# Mutating a minibinder against a viral helix-turn-helix protein

The target was a helix-turn-helix DNA binding domain protein from unclassified Caudoviricetes.

Target sequence: MTDYQEQARREREASRARRRHFQQMDERMRLDGERATRLLLDEFFPAGAPEGLLERICTSRNRLVKEIVSLEKVVREMHDGINRIKNEADQRWVDGFNECAQQVRAHAEELGVSEPVVNSLLRNQVRMQEAEQAEKNQAATQQVEWSRT

Starting minibinder: SDFLVFITKEELRKIINSDDETIKSVIDELEKNFEKNYEAFKKIFEELKKKIKDSDDDDDDDKEEIEELKRLAKLRKANLLQGLDIILILKAKL

The two are predicted to dock like this:
């Protein structure tokens, strides 16, 4: 019970850390771009760049960077969201299996069924569930190919 | 045609030392290529969104396609940023 709450907290902290990393990357890209532009202007305007040119270039560059960063953020948030949904589905399956397994063990002990037999039955259940999921994934893929032919 | 060629410092120096009509012609071409590159860049992100939504984490082909799209996006980004700098520098030389 507390293990699942702890995992959820870790995932929220990981998401927050990724957002901070993204913000730091954006700031670094702006600073690196300004440095590169200064070097370029020094090379092609050795007597001094026209007044305000560096500022105009940096302003236009920063506007473009904002648009690029916005696109990158949308893709990352989509990827993170899909991963969260997959992780929640896996966790619910594990929780349901563990709850069922606990009840099976309790009944097996009352009936005198040996622990190796119970363990074998529970492992069998996991194998069958994994095989069923693989068949569902393969059927979905084949359905797409079938509709093309 | 798809324009992904980066301009070297030596190429930029030759253009800057050209007459104004040559510089204006290069600016016009660079602006047209910038627009094409920006549209291609946005299209890569639409393809990335589609692949991430539809991909299987265990499929090596899907992973490779996503990484190639990321590589192409980085290349287009670098070209957009260089192009903007060069356009503004050439306009300042006029």
């Amino acid at each position: 019970m507390t293990d699942y709450q702890e995992q959820a907290r870790r995932e929220r902290e990981a998401s927050r850390a990724r957002r901070r990393h993204f913000q730091q990357m954006d700031e670094r890209m702006r600073l690196d771009g300004e440095r590169a532009t200064r070097l370029l202007l020094d090379e092609f305007f050795p007597a001094g760049a026209p007044e305000g040119l560096l500022e105009r270039i940096c302003t236009s560059r920063n506007r473009l960077v904002k648009e690029i960063v916005s696109l990158e953020k949308v893709v990352r948030e989509m990827h993170d969201g899909i991963n969260r949904i997959k992780n929640e589905a896996d966790q619910r399956w594990v929780d349901g299996f563990n709850e069922c397994a606990q009840q099976v063990r309790a009944h097996a002990e009352e009936l005198g069924v040996s622990e190796p037999v119970v363990n074998s039955l529970l492992r069998n259940q996991v194998r069958m569930q994994e095989a069923e999921q693989a068949e569902k994934n393969q059927a979905a893929t084949q359905q797409v190919e079938w509709s093309r032919t | 045609s798809d324009f992904l060629v980066f301009i070297t410092k030596e190429e930029l120096r030759k253009i800057i030392n050209s007459d104004d009509e040559t510089i204006k012609s290069v600016i016009d071409e660079l602006e047209k290529n910038f627009e094409k590159n920006y549209e291609a860049f946005k299209k890569i992100f639409e393809e990335l969104k589609k692949k991430i939504k539809d991909s299987d984490d265990d499929d090596d082909d899907d992973k490779e396609e996503i990484e190639e799209l990321k590589r192409l996006a980085k290349l287009r980004k670098a070209n957009l940023l260089q192009g903007l700098d060069i356009i503004l520098i050439l306009k300042a030389k006029l």

Every structure and effect on binding described here was computed, and none was measured in an experiment.

## Trial 1

Mutating the binder's lysine 49 to histidine and isoleucine 52 to tyrosine, both in its second helix, was predicted to be damaging. Lys49 had lain against the target's Val75 and Met78, but the shorter histidine reached only Met78. Tyr52 kept the target's His79 and traded Met78 for Val75. The rings may have fitted this surface less well, and the starting design stayed in place.

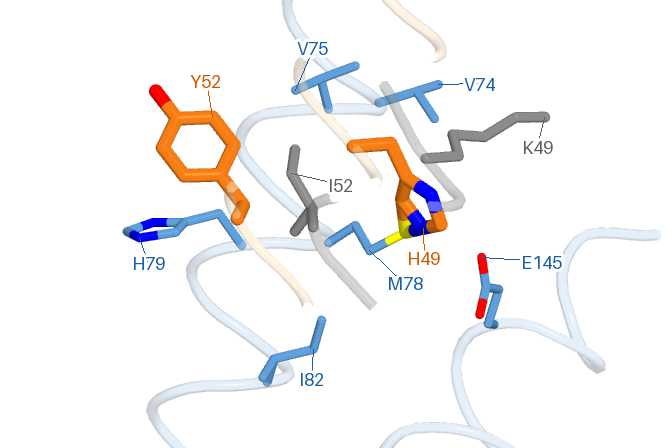
Lysine 49 to histidine and isoleucine 52 to tyrosine near the target's Val75, Met78 and His79, with old side chains gray, new ones orange and target residues blue. The close-ups each come from a single predicted structure, whose polar contacts are dashed; only those that persist from model to model count as bonds in the text.

## Trial 2

Phenylalanine 45 to leucine and leucine 48 to glutamine, also in the second helix, were together predicted to be advantageous. Leu45 kept the phenylalanine's contacts with the target's Leu71 and Val75 but left Glu72, which the binder's Phe41 now touched. Position 48 only grazed Val75 before and after. The smaller leucine may have let its neighbors settle against the target. This became the best design so far.

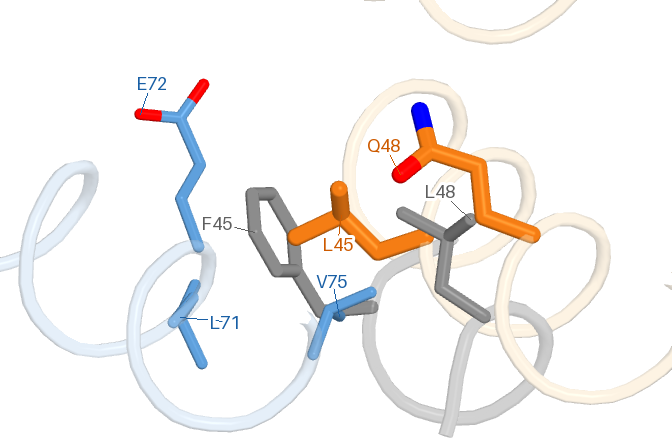
Phenylalanine 45 to leucine and leucine 48 to glutamine beside the target's Leu71, Glu72 and Val75.

## Trial 3

The combination of isoleucine 52 to tyrosine, leucine 80 to glutamate and leucine 81 to glutamine was predicted to be severely damaging, and was discarded. The variant could not be placed reliably on the target. Previously, Ile52 had touched the target's His79, while in the binder's third helix Leu80 had brushed Leu64 and Ile68, and Leu81 had rested on Arg61 and Leu64. Polar groups facing that hydrophobic patch could have been costly, though the tyrosine may have contributed.

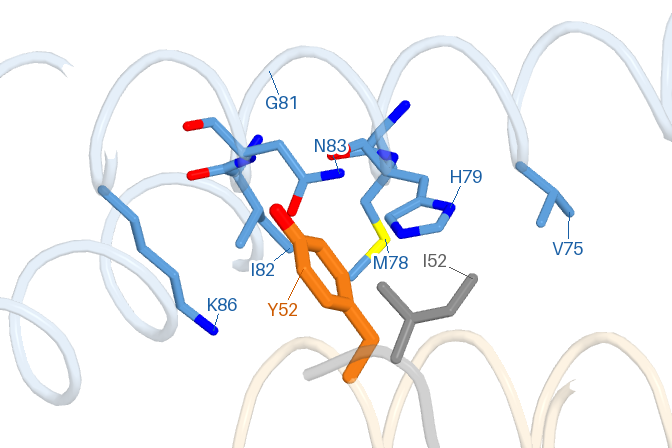
Isoleucine 52 to tyrosine near the target's Met78, His79 and Ile82, with the variant overlaid on the earlier design's pose.

## Trial 4

Changing phenylalanine 34 to methionine and lysine 77 to histidine was predicted to be damaging. In the second helix, Met34 lost the ring's steady contact with the target's Leu64. In the third, His77 still touched the target's Ile68 but, being shorter and mostly uncharged, gave up the salt bridge to Glu72. Either loss could have mattered, and neither mutation was kept.

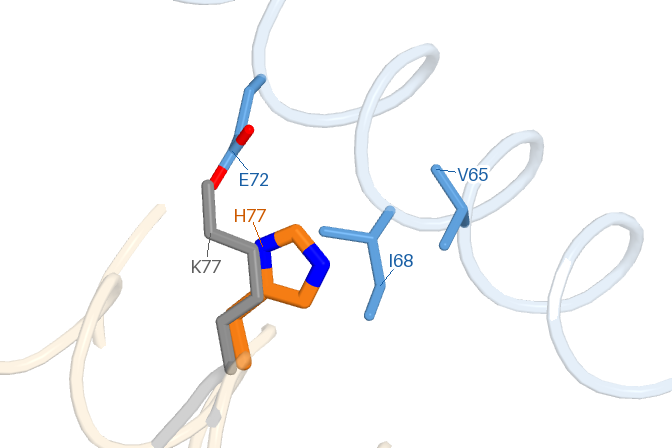
Lysine 77 to histidine beside the target's Val65, Ile68 and Glu72.

## Trial 5

Phenylalanine 41 to tyrosine and leucine 81 to tyrosine were predicted to be tolerated, without displacing the best design so far. Tyr41 stayed on the target's Ile68 and turned its packing against Glu72 into a hydrogen bond. Tyr81 left the target's Arg61, kept Leu64 and reached Val65 and Ile68. Both sites apparently had room for a tyrosine.

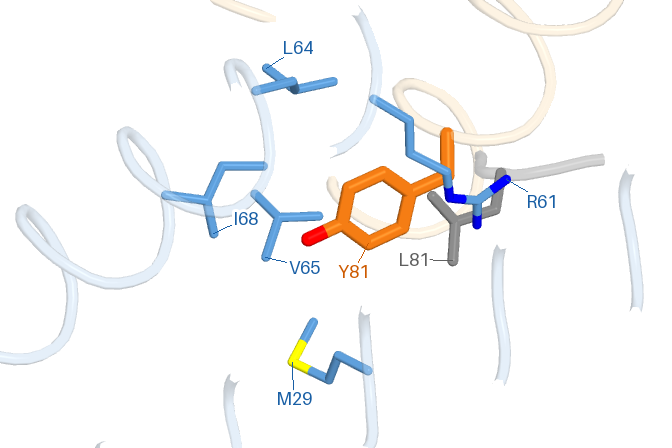
Leucine 81 to tyrosine among the target's Arg61, Leu64, Val65 and Ile68.

## Trial 6

For arginine 13 to lysine with lysine 53 to asparagine, the prediction was a tolerated change, which was not adopted. In the first helix, Lys13 preserved the positive charge, the salt bridge to the target's Glu43 and the contact with Phe44. In the second, Asn53 kept the target's Met78 but lost Thr141 and a salt bridge to Glu145, suggesting that those contacts counted for little.

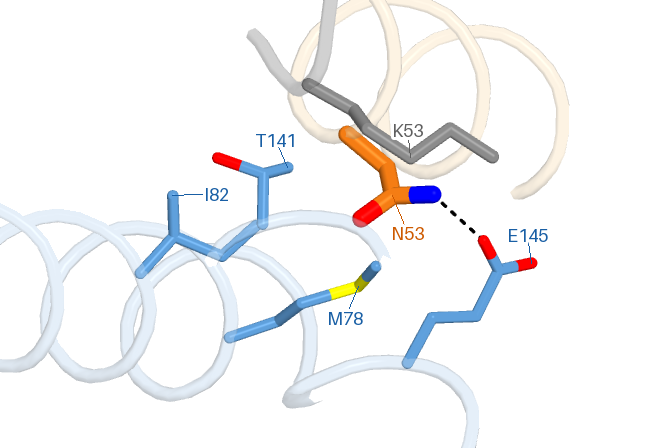
Lysine 53 to asparagine near the target's Met78, Thr141 and Glu145.

## Trial 7

Leucine 12 to lysine and lysine 49 to methionine were predicted to be tolerated, leaving the best design so far unchanged. Lys12 retained the target's Phe44, added Leu40 and formed a salt bridge to Glu43, as the binder's Lys9 and Arg13 lost theirs. Met49 covered the target's Val75 and Met78 just as lysine had, so a long, flexible chain seemed to matter more there than charge.

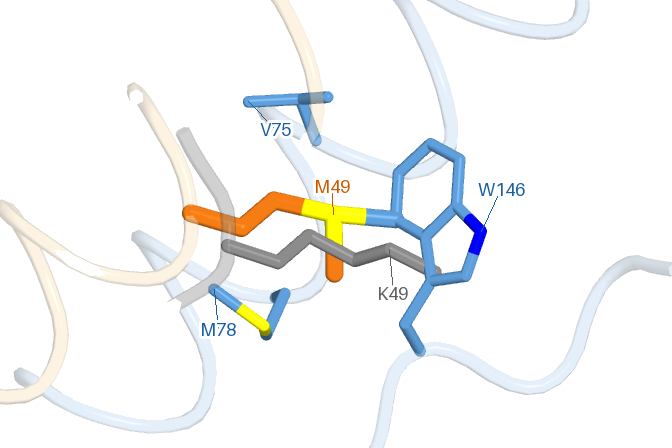
Lysine 49 to methionine beside the target's Val75 and Met78.

## Trial 8

Replacing leucine 12 with isoleucine and lysine 77 with tyrosine was predicted to be strongly damaging, and the pair was dropped. Ile12 still met the target's Phe44. Tyr77 kept the target's Ile68 but, like histidine earlier, lost the salt bridge to Glu72. An aromatic ring may have been awkward there, although the contacts did not explain so large a decline.

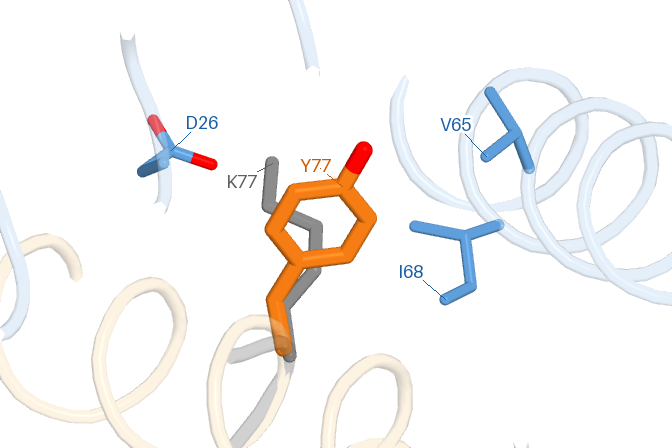
Lysine 77 to tyrosine near the target's Val65 and Ile68, with the old binder overlaid on the new pose.

## Trial 9

Arginine 13 to lysine, this time with tyrosine 38 to histidine, was predicted to be tolerated. Lys13 again paired with the target's Glu43 and touched Phe44. In the second helix, His38 maintained the tyrosine's hydrogen bond to the target's Glu67. Both replacements could do the original residue's job, and neither was carried forward.

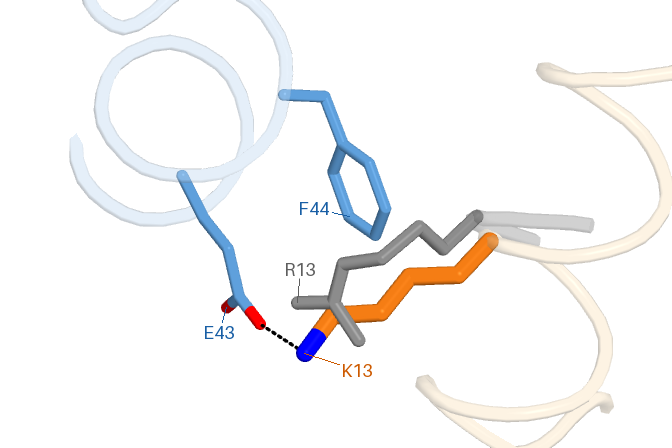
Arginine 13 to lysine beside the target's Glu43 and Phe44.

## Trial 10

Together, glutamine 48 to arginine and lysine 77 to alanine were predicted to be advantageous. Where glutamine had hardly reached the target's Val75, Arg48 lay against it and formed a salt bridge to Glu72. Ala77 surrendered its own bridge to that glutamate but still touched the target's Ile68. The charge pairing had thus moved from the binder's third helix to its second, which may explain why Lys77 could now be spared. Both mutations entered the best design so far.

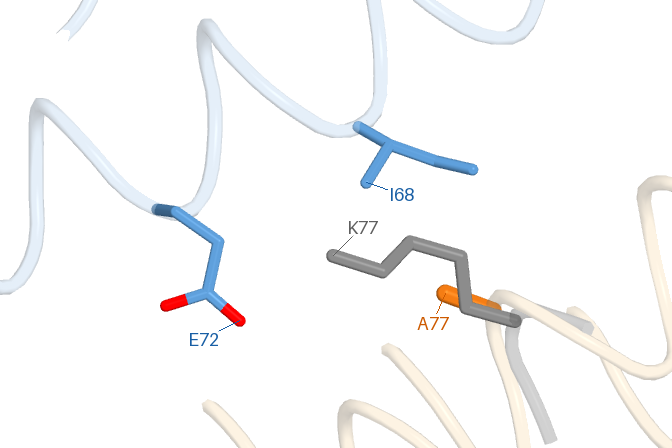
Lysine 77 to alanine near the target's Ile68 and Glu72.

## Trial 11

Phenylalanine 41 to tryptophan, lysine 53 to alanine and leucine 84 to valine were jointly predicted to be advantageous, and all were kept. The broader Trp41 held the target's Ile68 and Leu71 and extended to Glu67, which also gained a salt bridge from the binder's Lys42. Ala53 largely withdrew from the target's Met78 and Ile82. In the third helix, Val84 kept the target's Ser60 and exchanged Leu64 for Arg61. Better coverage around Trp41 was a plausible cause, though no mutation was tested alone.

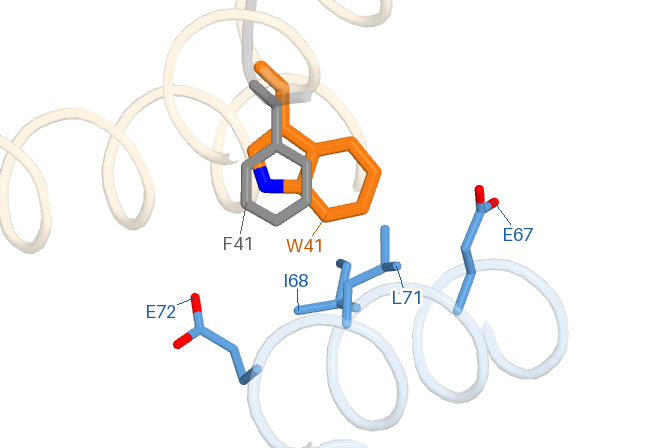
Phenylalanine 41 to tryptophan against the target's Glu67, Ile68 and Leu71.

## Trial 12

Valine 26 to threonine, tryptophan 41 to leucine and arginine 48 to isoleucine were predicted to be damaging as a set, and were rejected. Position 26 had no stable contact with the target in either form. Leu41 in the binder lost the tryptophan's hold on the target's Glu67, Ile68 and Leu71, while Ile48 touched Val75 but could not pair with Glu72. Losing both the ring and the charge probably outweighed the contacts gained elsewhere.

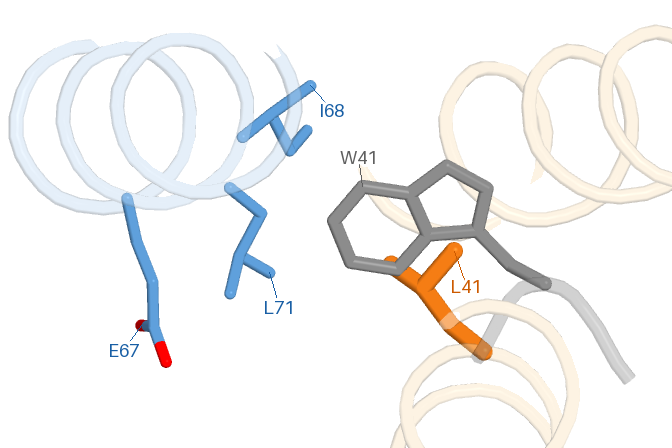
Tryptophan 41 to leucine beside the target's Glu67, Ile68 and Leu71.

## Trial 13

The prediction for leucine 45 to alanine and aspartate 57 to tryptophan was that they were tolerated, so the best design so far stood. Even alanine still touched the target's Leu71. In the loop after the binder's second helix, Asp57 had only skimmed the target's Asn83 and Lys86, whereas Trp57 rested on His79 and Gln143. That added surface brought no net benefit.

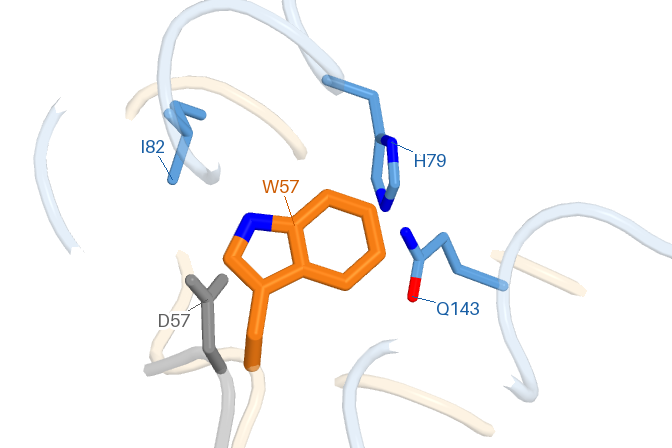
Aspartate 57 to tryptophan near the target's His79 and Gln143, with the old binder overlaid on the new pose.

## Trial 14

Mutating arginine 13 to proline and isoleucine 89 to phenylalanine was predicted to be damaging, and neither was retained. Pro13 kept the target's Phe44, but the salt bridges from positions 9 and 13 to Glu43 disappeared. In the third helix, Phe89 added the target's Phe44 and Phe45 to Leu40 and Leu41, while the binder's Asp85 lost its hydrogen bond to Thr37. Proline, lacking a backbone hydrogen bond donor, may have disturbed the first helix, or the ring may have crowded its site.

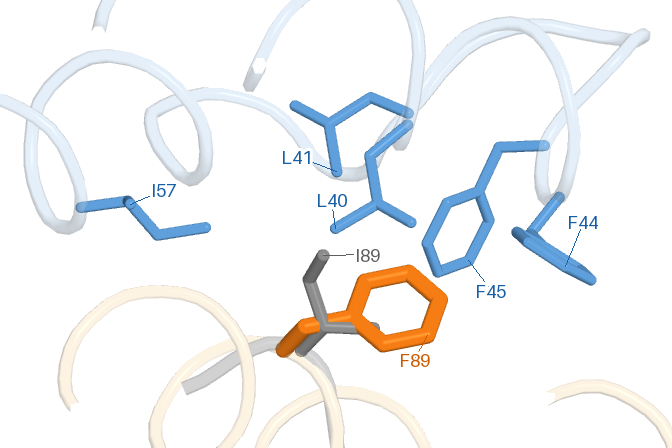
The binder's isoleucine 89 to phenylalanine among the target's Leu40, Leu41, Phe44 and Phe45.

## Trial 15

Alanine 77 to serine with alanine 92 to phenylalanine was predicted to be highly damaging and was set aside. Ser77 still touched the target's hydrophobic Ile68, now bringing a hydroxyl group. Phe92 kept the target's Leu53 and added Pro50, but the binder's adjacent Lys93 lost its hydrogen bond to the backbone of the target's Phe44. The bulky ring may have displaced the end of the third helix, though serine could share the blame.

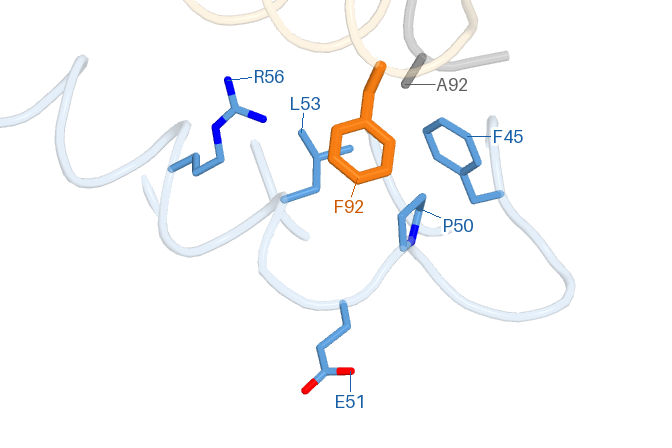
Alanine 92 to phenylalanine near the target's Phe45, Pro50 and Leu53.

## Trial 16

Arginine 13 to lysine, leucine 45 to glutamine and aspartate 57 to glutamine were predicted to be tolerated, and were not carried forward. Lys13 preserved the contacts with the target's Glu43 and Phe44, and Gln45 stayed on Leu71. Gln57 hydrogen bonded to the target's His79 and Asn83, perhaps gaining little because such bonds compete with water.

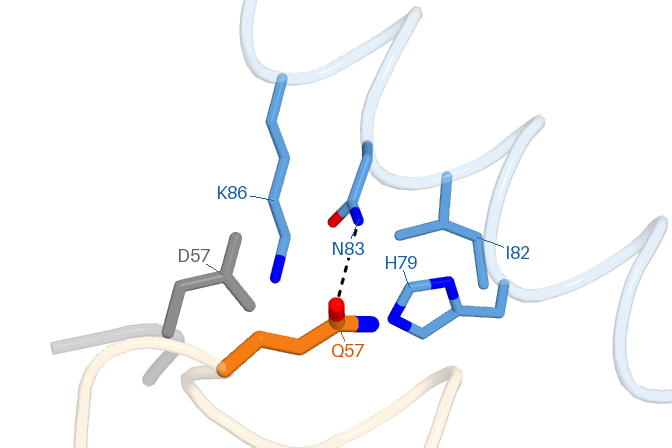
Aspartate 57 to glutamine beside the target's His79 and Asn83.

## Trial 17

Arginine 13 to isoleucine and leucine 88 to phenylalanine were predicted to be tolerated, and the best design so far remained. Ile13 kept the target's Phe44 but lost the salt bridge to Glu43. In the third helix, Phe88 spread from the target's Ile57 onto Leu53, Arg56 and Ser60. The extra packing may have offset the lost charge, or both changes may have mattered little.

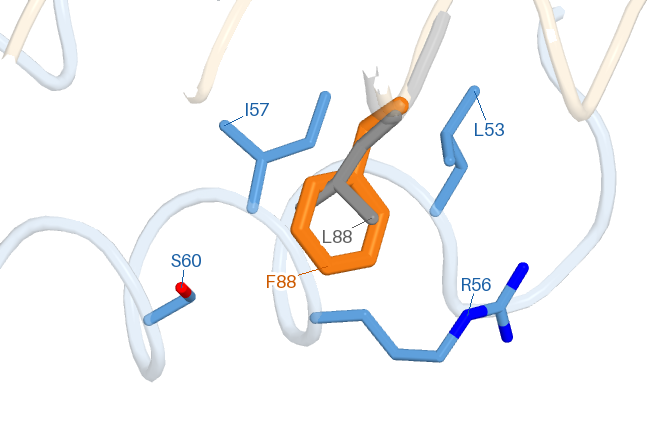
Leucine 88 to phenylalanine against the target's Leu53, Arg56, Ile57 and Ser60.

## What this target wants from a binder

The best design overall came from trial 11 and was predicted to bind far better than the start. It carried Trp41, Leu45, Arg48, Ala53, Ala77 and Val84, and its modelled interface was confident.

Final sequence: SDFLVFITKEELRKIINSDDETIKSVIDELEKNFEKNYEAWKKILEERKKKIADSDDDDDDDKEEIEELKRLAKLRAANLLQGVDIILILKAKL

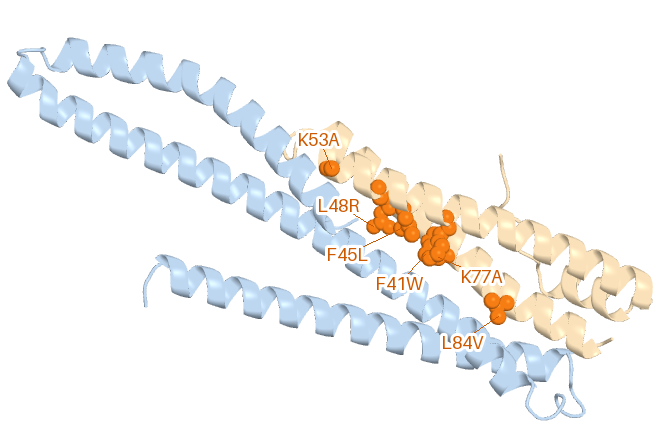
The final complex, with the target pale blue, the binder pale orange and side chains that differ from the start as orange spheres.

The predictions favored covering the target's hydrophobic Leu64, Ile68 and Leu71 with an aromatic residue at binder position 41, tryptophan in the best design, supported by Phe34 and a leucine or tyrosine at 81. Around that patch, they favored positive side chains facing the target's glutamates: Arg48 for Glu72 and Lys42 for Glu67. With Arg48 present, alanine sufficed at 77. Position 49 suited a long, flexible chain over the target's Val75 and Met78.

The binder's Leu12, Ile16, Leu88, Ile89 and Ala92 covered another hydrophobic region, including the target's Leu40, Leu41, Phe44, Leu53 and Ile57, and its Asp85 paired with the target's Arg61. Binder positions 45, 53 and 57 accepted varied side chains.

The predictions argued against leucine at 41, tyrosine at 52, aromatic rings at 77, polar replacements at 80 and 81 together, proline at 13, and phenylalanine at 89 or 92. Each appeared only alongside other mutations, so these cautions apply most firmly to the combinations tried.